A lone phenylalanine sat at one side of this binding site, the only aromatic residue among short strands, small hydrophobic side chains and many charges. It belonged to our target, a BON domain-containing protein from an unclassified Microbacterium.

The target sequence, possibly a single domain of that protein: MDATRRADLDIKEDIADELEWAHDVDPVDVGVFVRDGAVTLSGEVGSEAEKVAAREAVRRVRGVRALVDDLRIRPEPSDPGRAM

The starting design, a 93-residue minibinder: SNLEEEGDNVNVVFYGEPKSPKGLATLLKVLVEMAKSPKQAKNIIRSGLEYAKENGIKVEGMEDVLDSANLSEKEIEEVKEEFLKQLEKIEAQ

Predicted complex (target, then binder):
């Protein structure tokens, strides 16, 4: 019986949706891990504002017991030829 | 000196309200087991102990587990293992 496992999957999907709908967050480098209602965000975002927005997205999801925000902020883009 | 450390800041936020040593121990055990690195585990432990202090949750014998600020990665792994053992003792009470 995997009722706890299904709840974690629902939480993970809701977080992914919230991150994708958060206009100022690019989720491509963001990993979401959920276990027993504990959530870890890892990877990189482009700014401190994005990091805050990601935490706010998780806060909106029901069932989250705690968040470990391990997002790092990328250095500023140094070369237009690389990023563009 | 300026030995810190950008990119090692892990923010831990508790949304549920564990108000008992057992409840907090159960949640912290999950968080520590999910940690991907000794540094992440260290930050989780620190944040959990701070949460306990702020909320009046008594965690016997664990307030000094992170006394040294300059632990090596091996020392952090030893602290993590000892911390998990203490959490299991709290869960058993």
């Amino acid at each position: 019986m995997d009722a706890t496992r299904r709840a974690d999957l629902d939480i993970k999907e809701d977080i992914a949706d919230e991150l994708e709908w958060a206009h100022d967050v690019d989720p491509v480098d963001v990993g979401v891990f959920v276990r027993d209602g504990a959530v870890t965000l890892s990877g990189e975002v482009g700014s401190e504002a994005e990091k805050v927005a990601a935490r706010e997205a998780v806060r909106r999801v029901r069932g989250v017991r705690a968040l470990v925000d391990d997002l790092r902020i990328r250095p500023e883009p140094s070369d237009p030829g690389r990023a563009m | 000196s300026n030995l810190e450390e950008e990119g090692d800041n892990v923010n831990v936020v508790f949304y549920g309200e564990p108000k008992s040593p057992k409840g907090l121990a159960t949640l912290l055990k999950v968080l520590v087991e999910m940690a991907k690195s000794p540094k992440q585990a260290k930050n989780i432990i620190r944040s959990g102990l701070e949460y306990a202090k702020e909320n009046g949750i008594k965690v016997e014998g664990m307030e000094d587990v992170l006394d040294s600020a300059n632990l090596s990665e091996k020392e952090i792994e030893e602290v993590k293992e000892e911390f998990l053992k203490q959490l299991e003792k709290i869960e058993a009470q």

The structures and binding changes here were computed, not measured, with each variant judged by how a structure prediction model rated its interface.

At the start, the binder's first strand paired with the target's Leu67 and Asp69, and its Tyr15 lay against the target's Arg59, Val64, Arg65 and Leu67. The binder's first helix covered a neighboring patch running from the target's Phe33 to Ala66, and its second helix reached Val68 and Asp70.

## Candidate 1

We begin with L27H+K36M, which decreased predicted affinity. The binder's Leu27 had rested on the target's Arg65 and Ala66, and histidine hardly reached either. Met36, in a binder loop, still met the target's Phe33, as lysine had. The more polar ring at 27 may have fitted poorly, although the swaps were not separated. The starting design stayed.

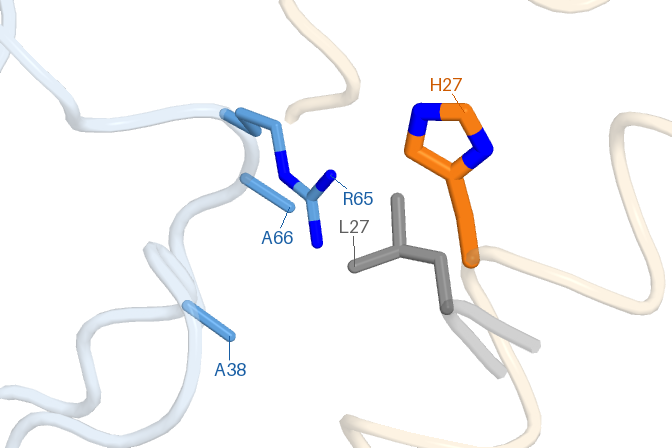
L27H beside Ala38, Arg65 and Ala66, with the old side chain in gray, the new one in orange and target residues in blue. Here and below, any dashes link polar atoms that lie close in one sampled model; the text follows the consensus of the predictions, so the two can differ.

## Candidate 2

With Y15W+L27Q, the design was far less likely to bind, by the model. No reliable pose emerged, so there were no new contacts to read. Tryptophan could have been too bulky for the binder's loop position 15, or glutamine too polar to replace leucine over the target's Ala66. Both were discarded.

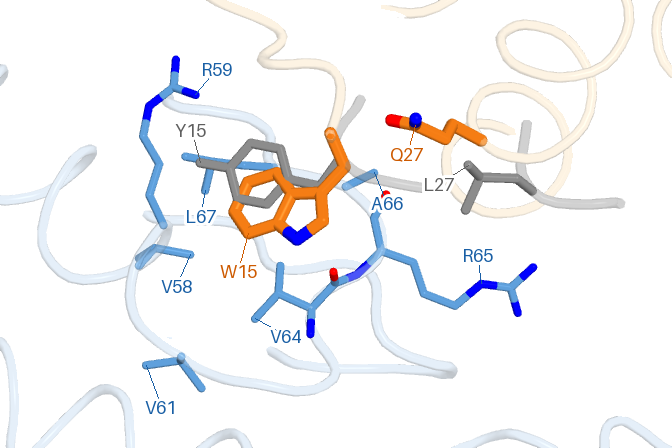
Y15W+L27Q near the target's Arg59, Val64, Arg65, Ala66 and Leu67.

## Candidate 3

Next came V13I+Q40T, and predicted affinity increased. The binder's Ile13 preserved the backbone hydrogen bond to the target's Leu67. In the binder's second helix, Thr40 gave up glutamine's contact with the target's Val68, but kept a hydrogen bond to Asp70 and now nestled against it too. The binder's Asn11 also gained a hydrogen bond to the target's Arg55, and its Leu31 reached Val68. A shorter side chain at 40 perhaps let the surfaces settle together, though neither swap can claim the gain alone. This became the best design so far.

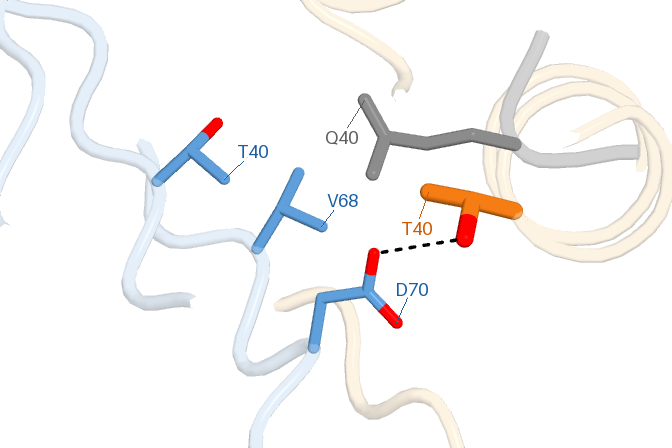
Q40T with the target's Thr40, Val68 and Asp70.

## Candidate 4

Predicted affinity decreased sharply with L27Y+L31T, and the model could not place the binder with confidence. These leucines, a turn apart on the binder's first helix, had together covered the target's Ala38, Arg65, Ala66 and Val68. A large ring and a small polar side chain plausibly made a poor match for that mostly nonpolar patch. We kept candidate 3.

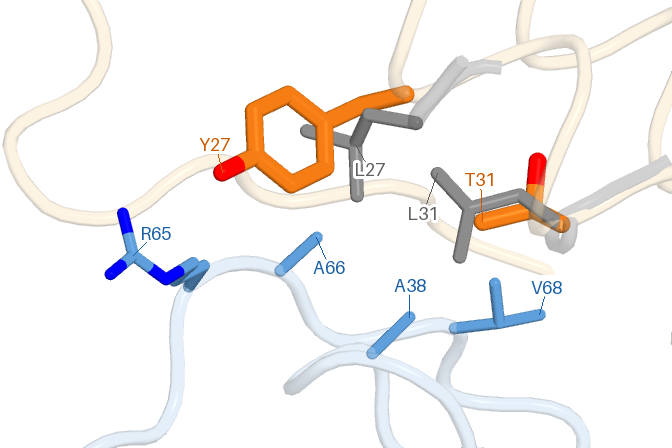
L27Y+L31T by the target's Ala38, Arg65, Ala66 and Val68.

## Candidate 5

L31A+M34P left the design much less likely to bind, by the model. The binder's Ala31 lost the target's Ala38 and Ala66 and only grazed Thr40 and Val68. Its Pro34 touched the target's Phe33 and Thr40, but lost methionine's contacts with Val34 and Arg35. Alanine probably left a gap, while proline, lacking a backbone NH, may have disturbed the helix. Neither was retained.

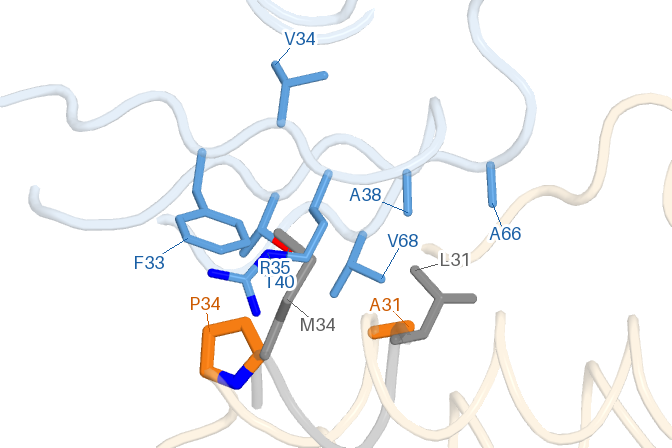
L31A+M34P facing the target's Phe33, Arg35, Ala38, Thr40 and Val68.

## Candidate 6

For L27F+L31F, the result was a large decrease in predicted affinity. Yet the binder's Phe27 kept leucine's partners, and its Phe31 added the target's Val39 and Leu67. The loss was elsewhere, in the hydrogen bond from the binder's Asn11 to the target's Arg55. The contacts hardly explain so large a drop, but rigid rings may have strained the fit. Touching more of the target was not enough, and the leucines stayed.

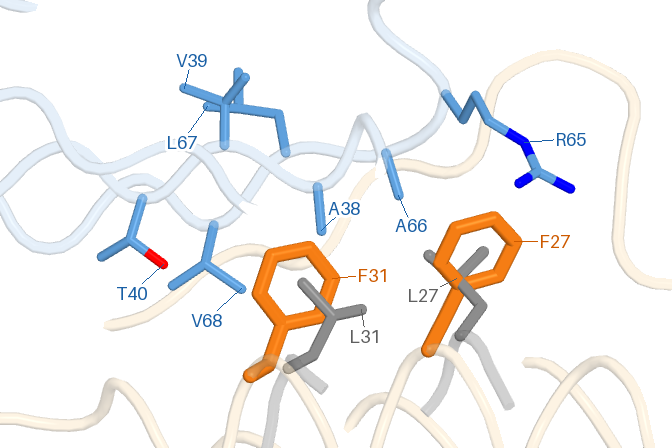
L27F+L31F against the target's Ala38, Val39, Arg65, Ala66, Leu67 and Val68.

## Candidate 7

The pair I13V+Y15D decreased predicted affinity steeply. Both binder positions kept their backbone hydrogen bonds, but Asp15 lost all of tyrosine's packing against the target's Arg59, Val64, Arg65 and Leu67. Aspartate might look attractive among arginines, yet no salt bridge appeared. Since Val13 merely restored the starting residue, the lost nonpolar cover at 15 seemed the likelier cause. Candidate 3 stood.

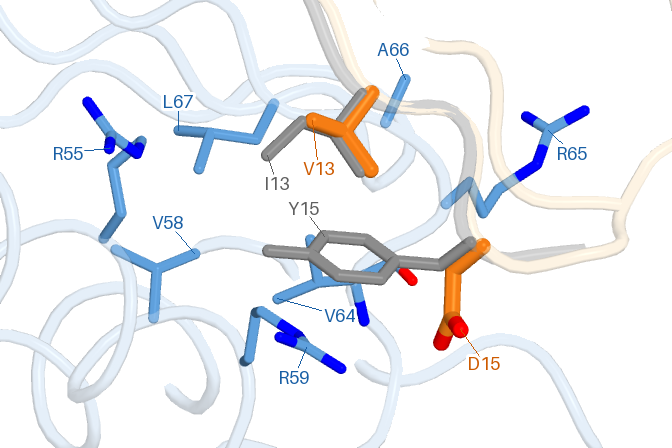
I13V+Y15D near the target's Arg55, Arg59, Val64, Arg65 and Leu67.

## Candidate 8

By the model, I13A+Y15R made binding less likely. The binder's Ala13 maintained strand pairing. Its Arg15 hydrogen-bonded to the backbone of the target's Val64 and leaned on Arg65, but stopped packing against Arg59, Val64 and Leu67. The binder also lost hydrogen bonds to the target's Lys51 and Arg55. A new polar link apparently could not repay those losses, and positive charge may have been unwelcome among arginines. We set the pair aside.

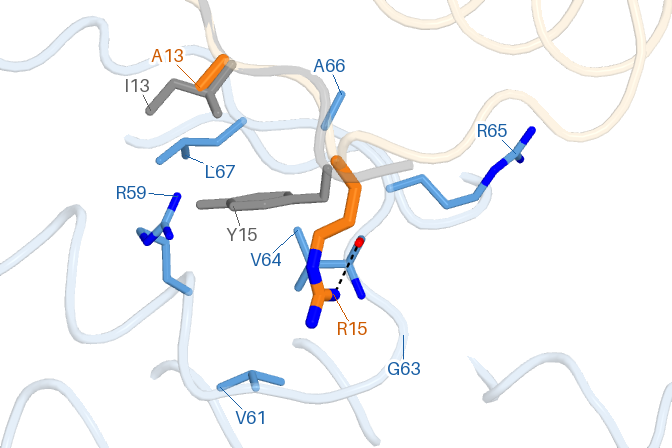
I13A+Y15R with the target's Arg59, Val64, Arg65 and Leu67.

## Candidate 9

V10A+L27F brought a marked decrease in predicted affinity. The binder's loop residue Val10 had only brushed the target, whereas Ala10 made a backbone hydrogen bond to Arg55. The binder's Phe27 added contact with the target's Ala38. However, the binder's Asn9 lost its link to Lys51, and its Asn11 let go of Arg55. That last hydrogen bond had also vanished in candidate 6, hinting that a ring at 27 shifted the binder. Neither swap went forward.

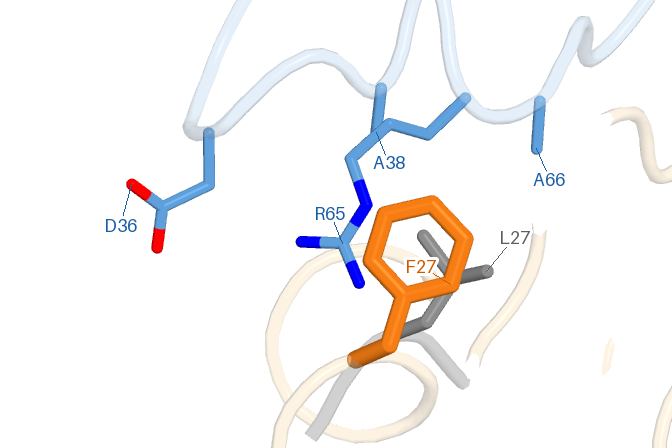
L27F beside the target's Asp36, Ala38, Arg65 and Ala66.

## Candidate 10

With N11Y+Y15M, predicted affinity increased. On the binder's strand, Tyr11 traded asparagine's hydrogen bond to the target's Arg55 for packing across Lys51, Arg55 and Asp69, with the backbone pairing intact. An aromatic ring can lie well along the carbon stems of lysine and arginine.

The binder's Met15 still covered the target's Arg59, Val64 and Leu67, suggesting that a long, flexible nonpolar chain could do tyrosine's job. The binder's Asp8 also gained contacts with the target's Arg72 and Ile73. The swaps shared the credit, and this was now the best design so far.

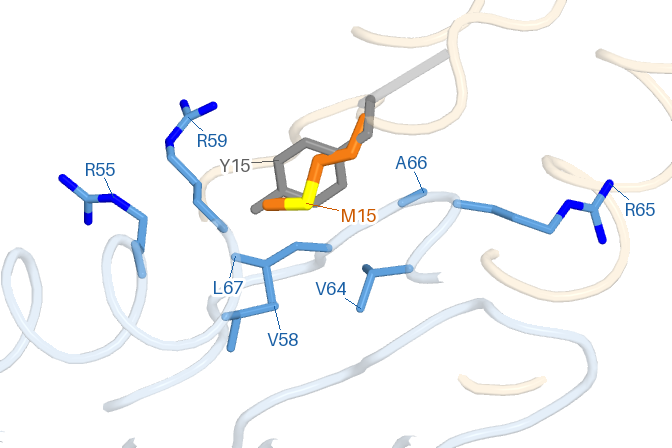
Y15M among the target's Arg55, Arg59, Val64, Arg65 and Leu67.

## Candidate 11

E4D+D8N left predicted affinity essentially unchanged. The binder's position 4 had no lasting target contact either way. Its Asn8 stayed against the target's Arg72, but lost aspartate's salt bridge and the hydrogen bond to the Ile73 backbone. Those loop contacts may have mattered little, or been offset by a new hydrogen bond from the binder's Tyr11 to the target's Glu48. Candidate 10 stayed.

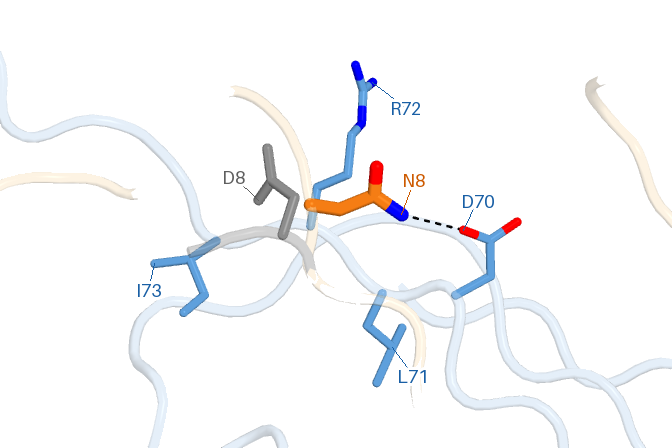
D8N by the target's Asp70, Leu71, Arg72 and Ile73.

## Candidate 12

After N9Q+I13Y, the design was about as likely to bind as before, by the model. The binder's Gln9 kept the hydrogen bond to the target's Lys51, which ran through the backbone. Its Tyr13 held on to Leu67 and exchanged packing on Arg59 for packing and a hydrogen bond with Arg55. This looked like an even trade, and neither swap was adopted.

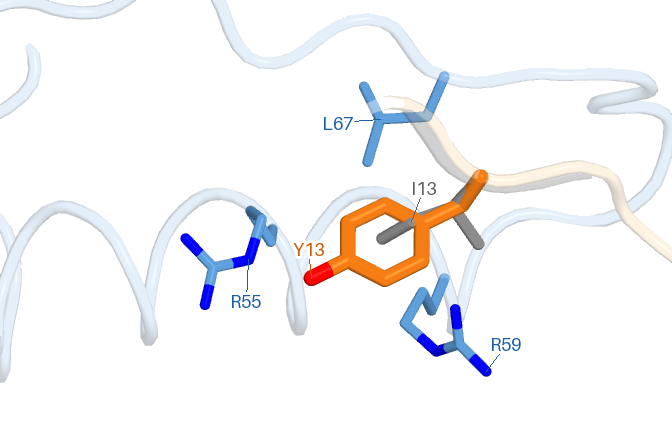
I13Y with the target's Arg55, Arg59 and Leu67.

## Candidate 13

Predicted affinity decreased greatly with M15V+V30Q. The binder's Val15 touched the target's Val64 and Arg65 but no longer reached Arg59 or Leu67, so being hydrophobic without being long seemed insufficient. In the binder's helix, Gln30 retained the target's Arg35 and lost Ala38. Either loss could have contributed, and we stayed with candidate 10.

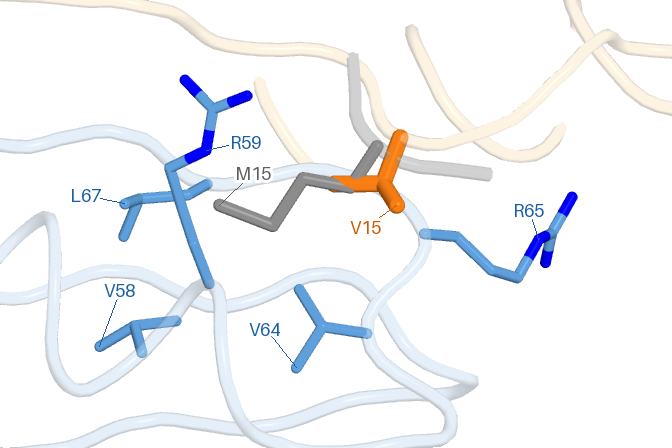
M15V near the target's Val58, Arg59, Val64, Arg65 and Leu67.

## Candidate 14

K19D+V30Y made the design more likely to bind, by the model. The binder's Tyr30 lay against the target's Arg35 and Asp36, while its Met34 took up the Ala38 contact that valine had held. The binder's Asp19 only skimmed the target's Arg65, where lysine had made no steady contact. The ring probably offered a broad surface for arginine, and the charge reversal may have suited this positive region, but their effects were not separated. Both joined the best design so far.

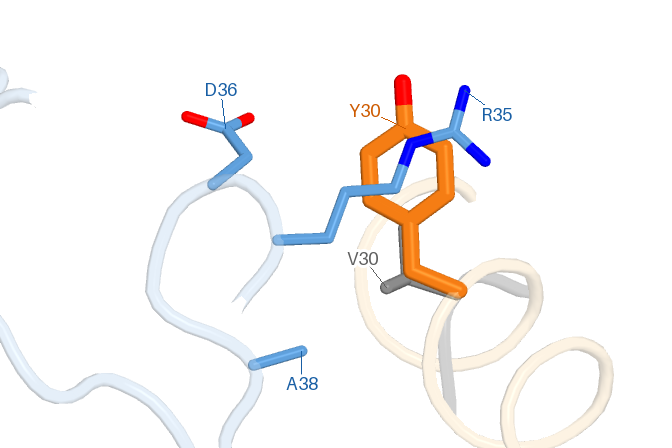
V30Y beside the target's Arg35, Asp36 and Ala38.

## Candidate 15

There was little change in predicted affinity with Y30F+T40V. The binder's Phe30 met the target's Arg35 and Asp36 just as tyrosine had, and its Val40 stayed against Asp70 without the hydrogen bond. Each swap removed a hydroxyl while roughly preserving shape, suggesting that shape mattered more at these positions. Candidate 14 was kept.

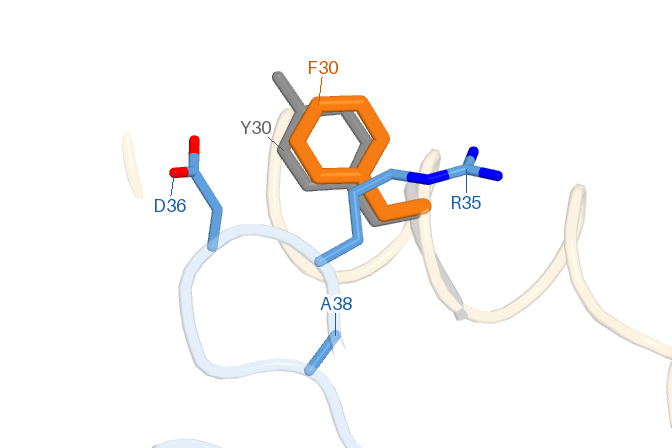
Y30F with the target's Arg35, Asp36 and Ala38.

## Candidate 16

With L31E+E33K, the model found binding far less likely and gave no dependable pose. The binder's Leu31 had covered the target's Ala38, Ala66 and Val68, and its Glu33 had formed a salt bridge with Arg35. The swaps presumably put a charge on a nonpolar patch and turned an attraction into repulsion. Both were dropped.

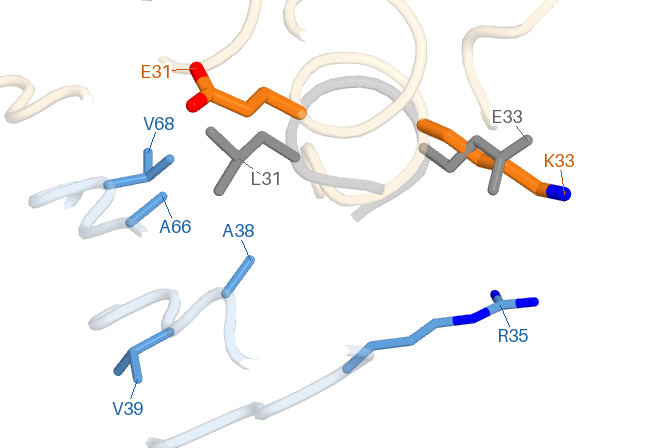
L31E+E33K near the target's Arg35, Ala38, Val39, Ala66 and Val68.

## What the predictions favored

Candidate 14 was the best overall, carrying N11Y+V13I+Y15M+K19D+V30Y+Q40T, with a confidently modelled interface and far higher predicted affinity than the start.

Its sequence: SNLEEEGDNVYVIFMGEPDSPKGLATLLKYLVEMAKSPKTAKNIIRSGLEYAKENGIKVEGMEDVLDSANLSEKEIEEVKEEFLKQLEKIEAQ

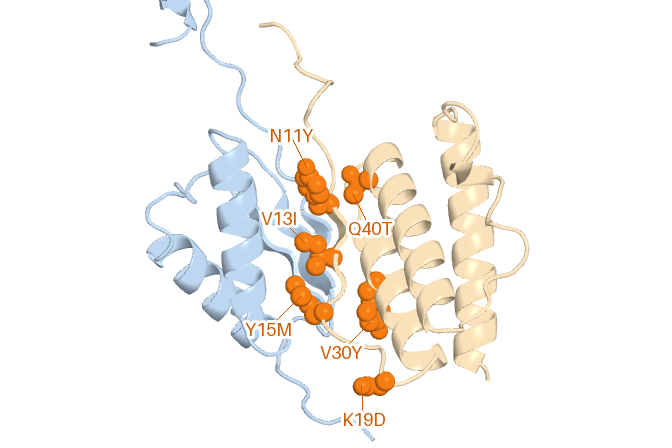
The final complex, with the target in pale blue, the binder in pale orange and side chains changed from the start as orange spheres.

Because swaps always came in pairs, each preference is an inference. The predictions favored backbone pairing from binder positions 11, 13 and 15 to the target's Asp69, Leu67 and Arg65. Along that edge, they favored tyrosine at 11 over the target's Lys51 and Arg55, isoleucine or tyrosine at 13, and methionine, or originally tyrosine, at 15, long enough to reach Arg59.

On the binder's first helix, they favored leucines at 27 and 31 over the target's Ala38, Ala66 and Val68, an aromatic ring at 30 and glutamate at 33 for Arg35, and methionine at 34 against Phe33. A compact threonine or valine at binder position 40 suited the target's Asp70.

The changes to avoid, by these predictions, were short, charged or very bulky side chains at binder position 15, rings or polar groups at 27, and shrinking, enlarging or charging 31, with lysine at 33 and proline at 34 also suspect. For all its charges, this target appeared to prefer well-fitted nonpolar surfaces to extra hydrogen bonds.